# Substitutions in a minibinder against a carrier domain-containing protein

The target is a carrier domain-containing protein.

Target sequence: MKDKVEGIIFAAVDGLSHVLAQPVDCTAGSETALFGAEGQLDSMSLVSLIVSVEEAVEEAFGVAIVLASEKAMSARRSPFASVASLTEHVVTLIGEHAHA

Starting binder: SSKKAEKSQLKILKKLFGKKDPAYLEAFKDFITQEIDELLEKSGDNPELKKIKDELIKAIDKLIKDIDSEEKQKELEKLIVKYVKLKEEIEN

Modelled complex:
């Protein structure tokens, strides 16, 4: 599951890079920085990524997740900081839907 | 260049408007606030940046309450262009 979710995120980042002024450099793999002080995305690009990931997860897993919940926005360690943190956040949300 | 960045931001913004979902605008408000607060720390509380932060938050809130308003969409677009230019000046 984690590898499939990570693949979805990389595909969404790649698709977003076609409209960005500079494409996201993914050579760091799962440690690729997304949003924050060291991030490669600005706020608007991150929202676009969120939309794309939510759509792809619903298509792949049949579940509608909400990435930018109040809990996620108030977390001390942002789930949006890197590909790895976003992958873990998505996996957690999919798991929560399975037990709902 | 600044023209490329503006064009990119406007394309993304128009896609976001097409979703017609206030939840994504709420998320955008939170993320752009976080982004601007980080810039304020780096720039010694730049007064133009403080002003545009307030203007952006107000414009986003107005659009959330009237999601289909082209007038409010255009107002937000103008503010985003102004912000992108200021951000580039601060980072360069």
């Amino acid at each position: 599951m984690k590898d499939k979710v990570e693949g979805i995120i990389f595909a969404a980042v790649d698709g977003l890079s076609h409209v960005l002024a500079q494409p996201v450099d993914c050579t760091a793999g799962s440690e690729t920085a997304l949003f924050g002080a060291e991030g490669q995305l600005d706020s608007m690009s991150l929202v676009s990524l969120i939309v794309s990931v939510e759509e792809a997860v619903e298509e792949a897993f049949g579940v509608a997740i909400v990435l930018a919940s109040e809990k996620a926005m108030s977390a001390r360690r942002s789930p949006f900081a890197s590909v790895a943190s976003l992958t873990e956040h998505v996996v957690t949300l999919i798991g929560e839907h399975a037990h709902a | 260049s600044s023209k490329k960045a503006e064009k990119s931001q406007l394309k993304i913004l128009k896609k976001l408007f097409g979703k017609k979902d206030p939840a994504y605008l709420e998320a955008f408000k939170d993320f752009i606030t976080q982004e601007i607060d980080e810039l304020l720390e780096k720039s010694g509380d730049n007064p133009e940046l403080k002003k545009i932060k307030d203007e952006l938050i107000k414009a986003i809130d107005k659009l959330i309450k009237d999601i289909d308003s082209e007038e409010k969409q255009k107002e937000l677009e103008k503010l985003i262009v102004k912000y992108v230019k200021l951000k580039e000046e601060i980072e360069n």

Every structure and every effect on binding described here comes from computation, not from experiment.

## 1. Ser8Met and Gln9Tyr

In comparison to the starting binder, the mutant carrying Ser8Met and Gln9Tyr shows essentially no change in predicted affinity. On the binder's first helix, Met8 trades serine's hydrogen bond to the backbone of target Val19 for packing against that residue, still touching Leu20. Tyr9 reproduces glutamine's hydrogen bond to target Asp42 and its contact with Met44. The starting design remains the incumbent.

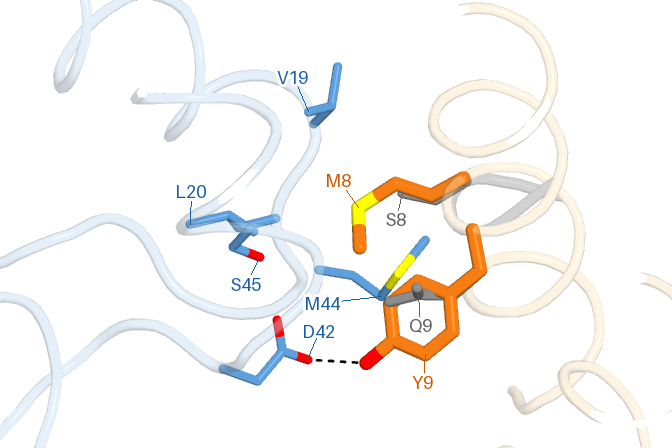
Ser8Met and Gln9Tyr near target Val19, Leu20, Asp42 and Met44, with the old binder overlaid on the new pose, old side chains gray, new ones orange and target residues blue. Each close-up shows one of several predicted models, with close polar atoms joined by dashes; the text goes by what most predictions agree on, which may be fewer bonds.

## 2. Phe31Gln

Due to Phe31Gln, the predicted interaction is severely undermined. Phe31, on the second helix, sits in a largely hydrophobic pocket formed by target Phe35, Ser43, Leu46, Val47, Ile50, Ala68, Met73 and Phe80. The mutant cannot be placed reliably on the target, so its contacts are unknown, but a polar amide is presumably a poor replacement for that ring.

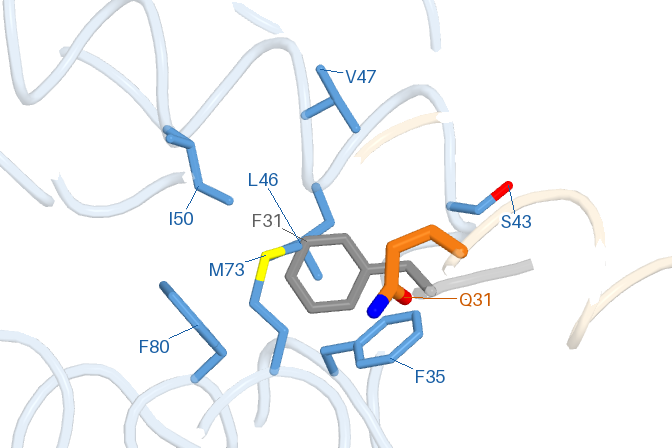
Phe31Gln with target Phe35, Leu46, Ile50, Met73 and Phe80.

## 3. Ile32Ala

Now, when it comes to Ile32Ala, modelled binding gets better. Ile32 rests against target Ser43, which alanine only grazes. Meanwhile binder Glu35 gains packing against Ser43, and binder Lys4 gains a hydrogen bond to the backbone of target Ala21. Removing a branched side chain may let the helix settle more comfortably. This mutant becomes the incumbent.

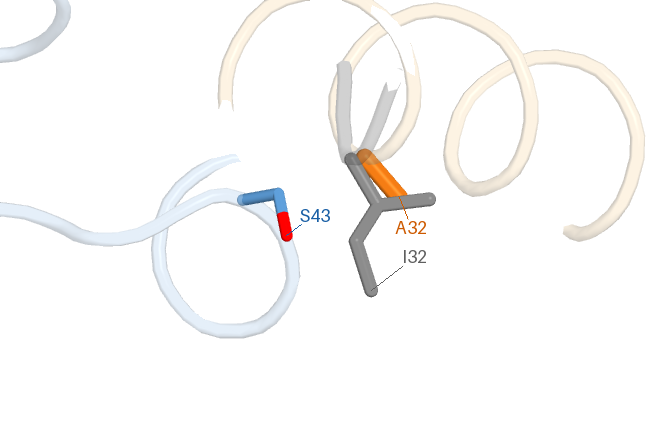
Ile32Ala beside target Ser43.

## 4. Ala27Tyr

The Ala27Tyr variant is predicted to bind less strongly. Ala27, on the second helix, just brushes target Val47 and Ala68. Tyrosine makes proper contact with Ala68, but neighboring binder Phe28 loses Val47, suggesting that the added bulk disturbs existing packing. Ala27 stays.

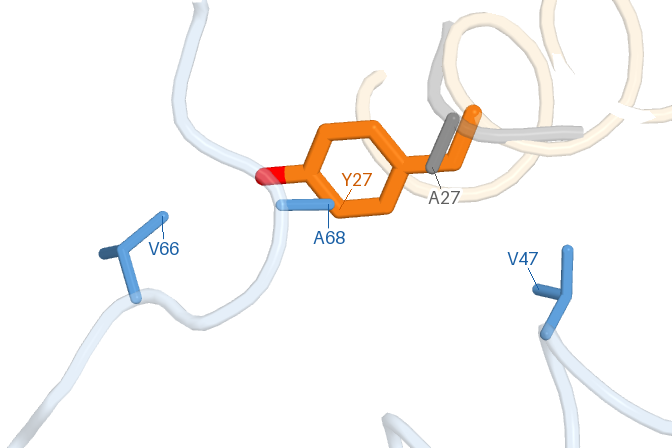
Ala27Tyr with target Val47, Val66 and Ala68.

## 5. Ser8Leu and Leu13Lys

Ser8Leu with Leu13Lys is likely, relative to the incumbent, detrimental to binding in the model. Leu8 gives up serine's contacts with target Val19 and Leu20 and hardly reaches anything else. Lys13 abandons leucine's packing on target Met44, and binder Gln9 loses both Asp42 and Met44. The first helix seems to loosen its grip, though neither substitution can be blamed individually. Both are dropped.

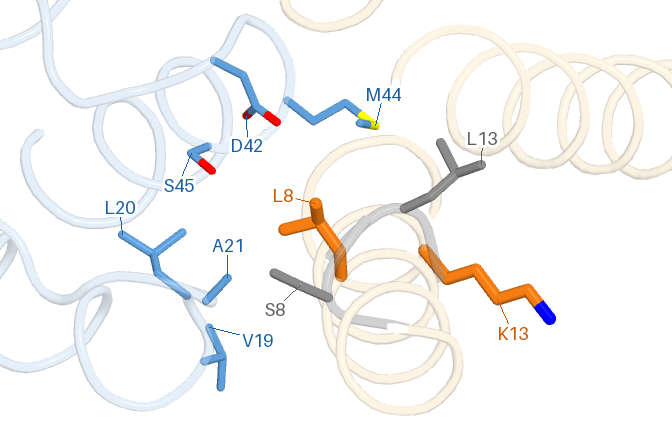
Ser8Leu and Leu13Lys near target Val19, Leu20, Asp42 and Met44.

## 6. Ile12Asn

In comparison to the incumbent, the binder carrying Ile12Asn shows a large loss of predicted affinity. Ile12, on the first helix, lies against target Val19 and Met44. Asparagine exchanges both contacts for a hydrogen bond to target Ser45, and binder Lys4 lets go of Ala21. This side chain may be too short to satisfy its amide and maintain the packing at once.

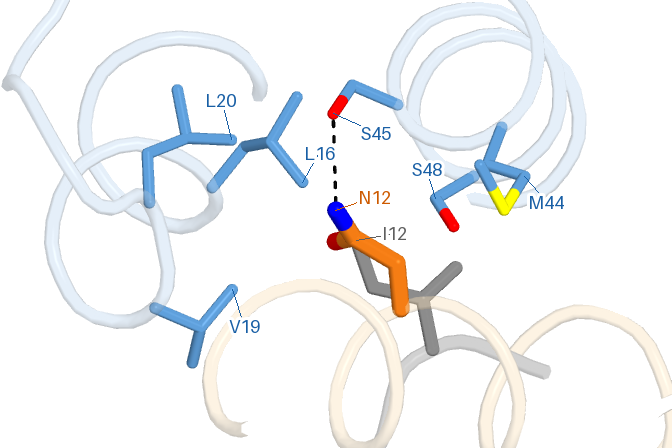
Ile12Asn among target Val19, Met44, Ser45 and Ser48.

## 7. Tyr24Ile

Due to Tyr24Ile, the computed interaction is weakened. Tyr24, on the second helix, lies across target Val51 and Glu54 and hydrogen-bonds to the glutamate. Isoleucine keeps only Val51, probably because it lacks both the reach and the hydroxyl to engage Glu54. The incumbent keeps its tyrosine.

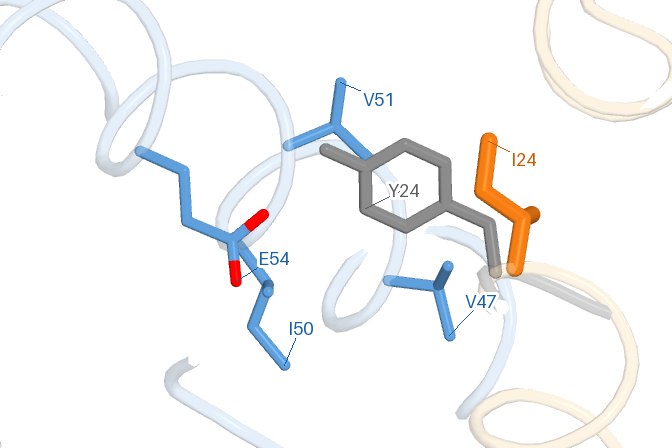
Tyr24Ile beside target Val51 and Glu54.

## 8. Ser8Met and Leu16Tyr

With Ser8Met and Leu16Tyr, modelled binding gets worse. Met8 touches target Val19 but loses serine's hydrogen bond and the Leu20 contact. Binder Tyr16 keeps leucine's contact with target Val47 and adds Val51, yet the hydrogen bonds from binder Lys4 and Gln9 disappear. The larger side chains may shift the first helix, although their separate effects are unresolved. Neither is kept.

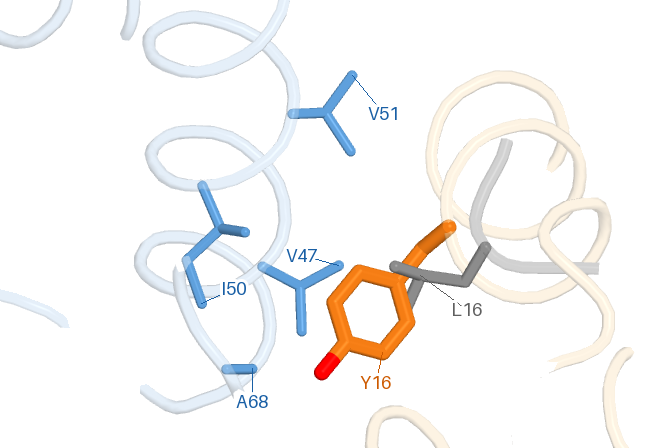
Leu16Tyr near target Val47 and Val51, with the old binder overlaid on the new pose.

## 9. Ser8Ile and Tyr24Ile

The variant with Ser8Ile and Tyr24Ile probably binds less strongly, by prediction. Ile8 contacts target Leu20 and Ala21 but cannot make serine's hydrogen bond to Val19, and Ile24 again loses target Glu54. Since Tyr24Ile is unfavorable alone, it could account for the result, and Ile8 offers no evident rescue.

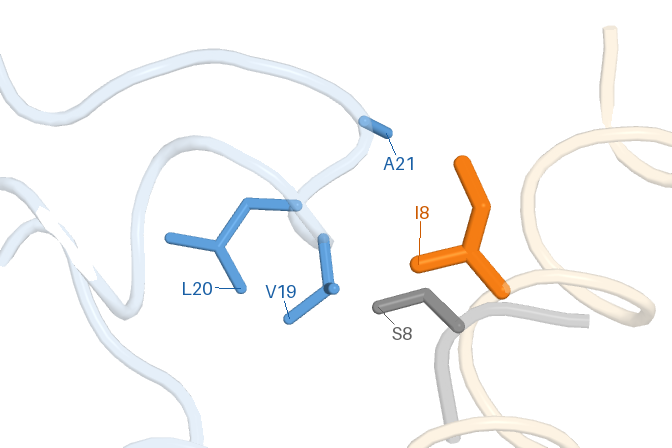
Ser8Ile near target Val19, Leu20 and Ala21.

## 10. Tyr24Asn

Tyr24Asn is predicted to be detrimental to binding, relative to the incumbent. Asparagine only skims target Val47 and Val51 and makes no bond to Glu54. With both a hydrophobic and a short polar replacement falling short, the position seems to need tyrosine's combination of a long, flat surface and a donor at its tip.

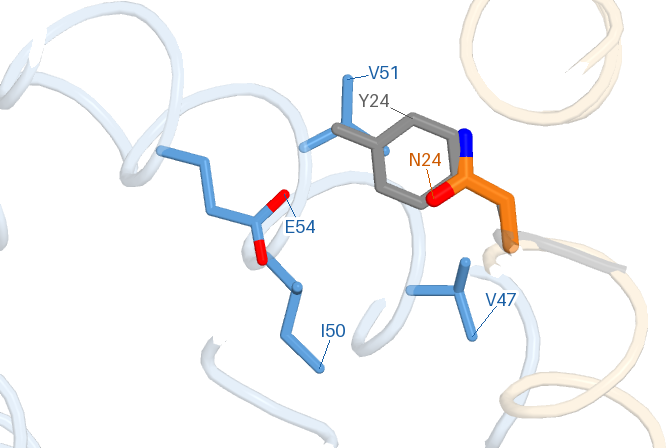
Tyr24Asn with target Val47, Val51 and Glu54.

## 11. Phe28Tyr

In comparison to the incumbent, the binder carrying Phe28Tyr shows a gain in predicted affinity. Both rings, projecting from the second helix, contact target Ser43, Met44 and Val47. The hydroxyl makes no identified hydrogen bond to the target, so the contacts leave the gain unexplained. Tyr28 joins Ala32 in the new incumbent.

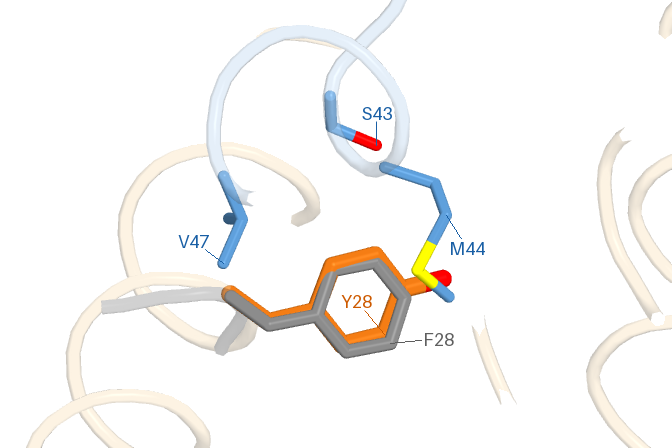
Phe28Tyr against target Ser43, Met44 and Val47.

## 12. Asp30His

With Asp30His, the modelled interaction is essentially undisturbed. Histidine keeps aspartate's contact with target Met73 and adds a hydrogen bond to its backbone, while adjacent binder Phe31 loses Val47. The two effects may cancel, and Asp30 is retained.

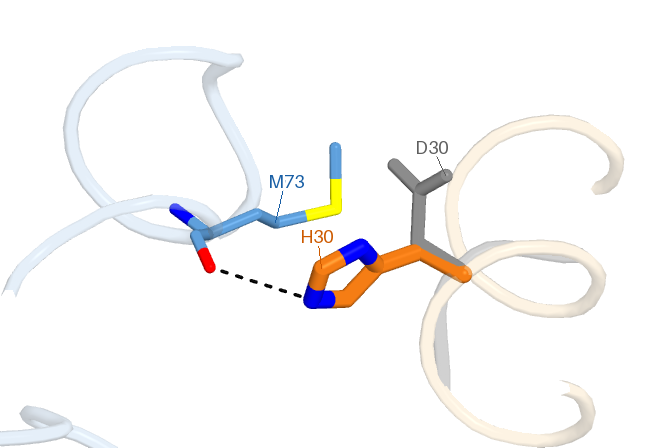
Asp30His beside target Met73.

## 13. Ser8Ile and Phe31Tyr

Now, when it comes to Ser8Ile with Phe31Tyr, predicted binding gets much worse. Ile8 loses serine's hydrogen bond and scarcely meets target Val19. Tyr31 touches the same pocket residues as phenylalanine, while binder Glu35 loses contact with target Asp42. Burying a hydroxyl among hydrophobic side chains could be costly, but this pair does not isolate that effect. Both are discarded.

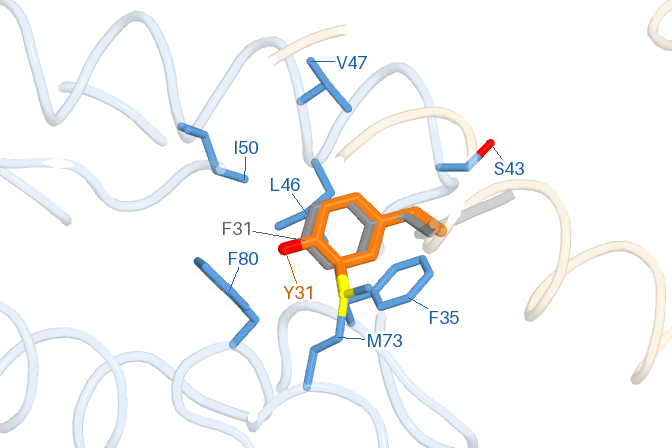
Phe31Tyr among target Phe35, Leu46, Ile50, Met73 and Phe80.

## 14. Phe31Met

The Phe31Met variant is expected to bind less strongly. Methionine preserves most of the pocket contacts, missing only target Val47, and the penalty is milder than with glutamine. Hydrophobicity therefore seems to matter, though a flexible chain probably fills the space less well than a rigid ring. Phe31 stays.

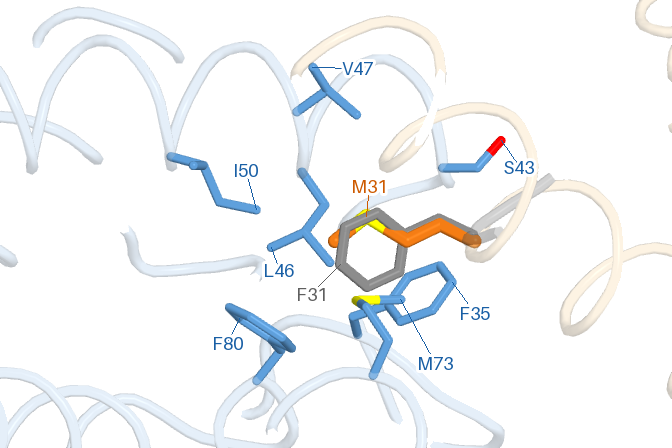
Phe31Met with target Phe35, Leu46, Val47, Ile50 and Phe80.

## 15. Ala5Trp

Ala5Trp is likely, relative to the incumbent, strongly detrimental to modelled binding. Near the start of the first helix, Ala5 only grazes target Ala21. Tryptophan packs against it, but binder Gln9 loses target Met44, and binder Ile12 loses target Ser48 while picking up target Leu16. The indole may lever the helix out of position, and it is not kept.

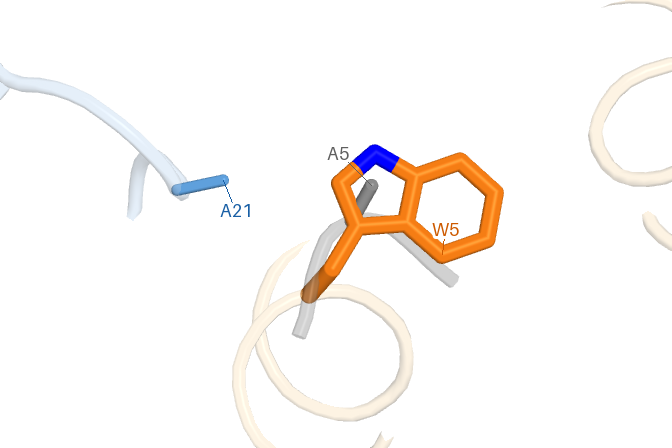
Ala5Trp beside target Ala21.

## 16. Lys19Tyr

In comparison to the incumbent, the binder carrying Lys19Tyr shows about the same predicted affinity. Binder Lys19 lies on target Val51 and forms a salt bridge with Glu55. Tyrosine contacts both and hydrogen-bonds to Glu55, while binder Tyr24 loses some packing on Glu54. A neutral donor apparently serves as well as the charge here, and Lys19 remains.

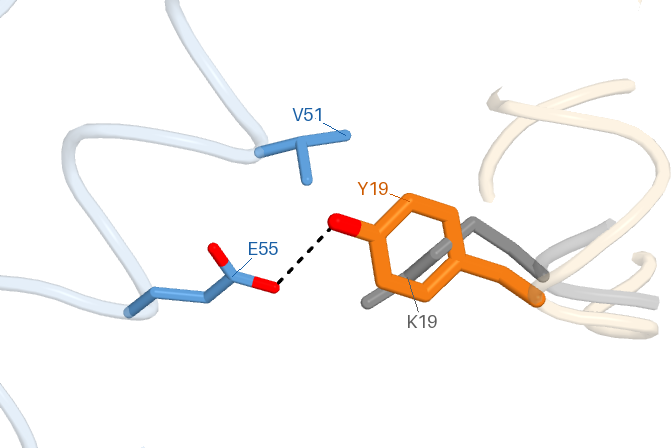
Lys19Tyr with target Val51 and Glu55.

## 17. Ile12Gln and Gln73Lys

Due to Ile12Gln and Gln73Lys together, the predicted interaction is reinforced. In the incumbent, Ile12 contacts target Met44 and Ser48. Gln12 packs against Val19, Met44 and Ser45, and hydrogen-bonds to Ser48 and the Ser45 backbone. One methylene longer than asparagine, it seems able to combine packing with polar contacts. Binder position 73, on the fourth helix, has no consistent target contact before or after. That makes Gln12 the more plausible contributor, although neither is tested alone. Both enter the incumbent.

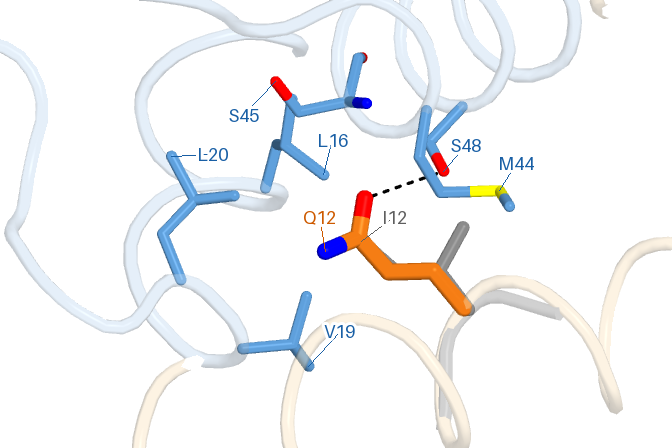
Ile12Gln among target Val19, Met44, Ser45 and Ser48.

## 18. Leu13Tyr and Phe31Gln

With Leu13Tyr and Phe31Gln, computed binding gets far worse. Tyr13 touches target Met44, as leucine does. Gln31 keeps target Phe35, Ser43, Leu46 and Met73 but loses Val47, Ile50 and Phe80, and binder Tyr28 also loses Val47. Phe31Gln alone is severely damaging in the starting design, which makes it the likely cause. The incumbent stands.

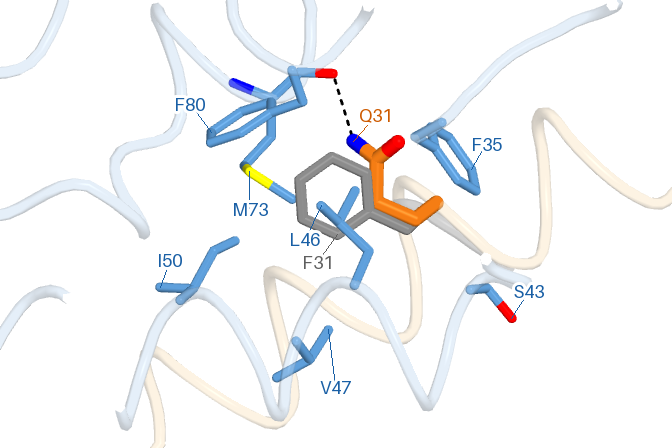
Phe31Gln with target Phe35, Val47, Ile50, Met73 and Phe80.

## The best design and what the target wants

The best design carries Ile12Gln, Phe28Tyr, Ile32Ala and Gln73Lys. It is predicted to bind far better than the starting binder, with a confidently modelled interface.

Final binder: SSKKAEKSQLKQLKKLFGKKDPAYLEAYKDFATQEIDELLEKSGDNPELKKIKDELIKAIDKLIKDIDSEEKKKELEKLIVKYVKLKEEIEN

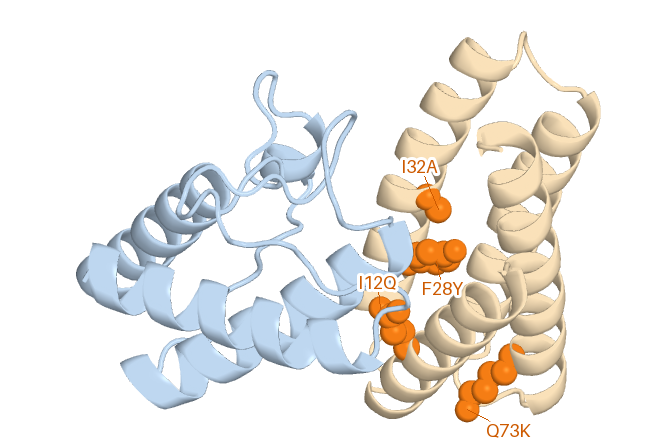
The final complex, with the target pale blue, the binder pale orange and side chains that differ from the start as orange spheres.

Above all, the predictions favor phenylalanine at binder position 31, in the pocket lined by target Phe35, Leu46, Val47, Ile50, Met73 and Phe80. Around it, they favor tyrosine at 28 over target Met44 and Val47, tyrosine at 24 to span Val51 and Glu54, and alanine at 27 and 32. Binder Glu35, never varied, hydrogen-bonds to target Ser43.

On the first helix, the preferred design has glutamine at 12, packing while bonding to target Ser45 and Ser48. Binder Ser8 and Gln9 supply hydrogen bonds to target Val19 and Asp42, and binder Leu13 and Leu16 cover Met44 and Val47, although these four are only varied in pairs. Position 19 accepts lysine or tyrosine opposite target Glu55, and position 30 accepts aspartate or histidine beside Met73.

The predictions argue against polar or flexible replacements at 31, shorter side chains at 24, asparagine at 12, and large rings at 5 or 27, where a new local contact comes at the expense of packing elsewhere.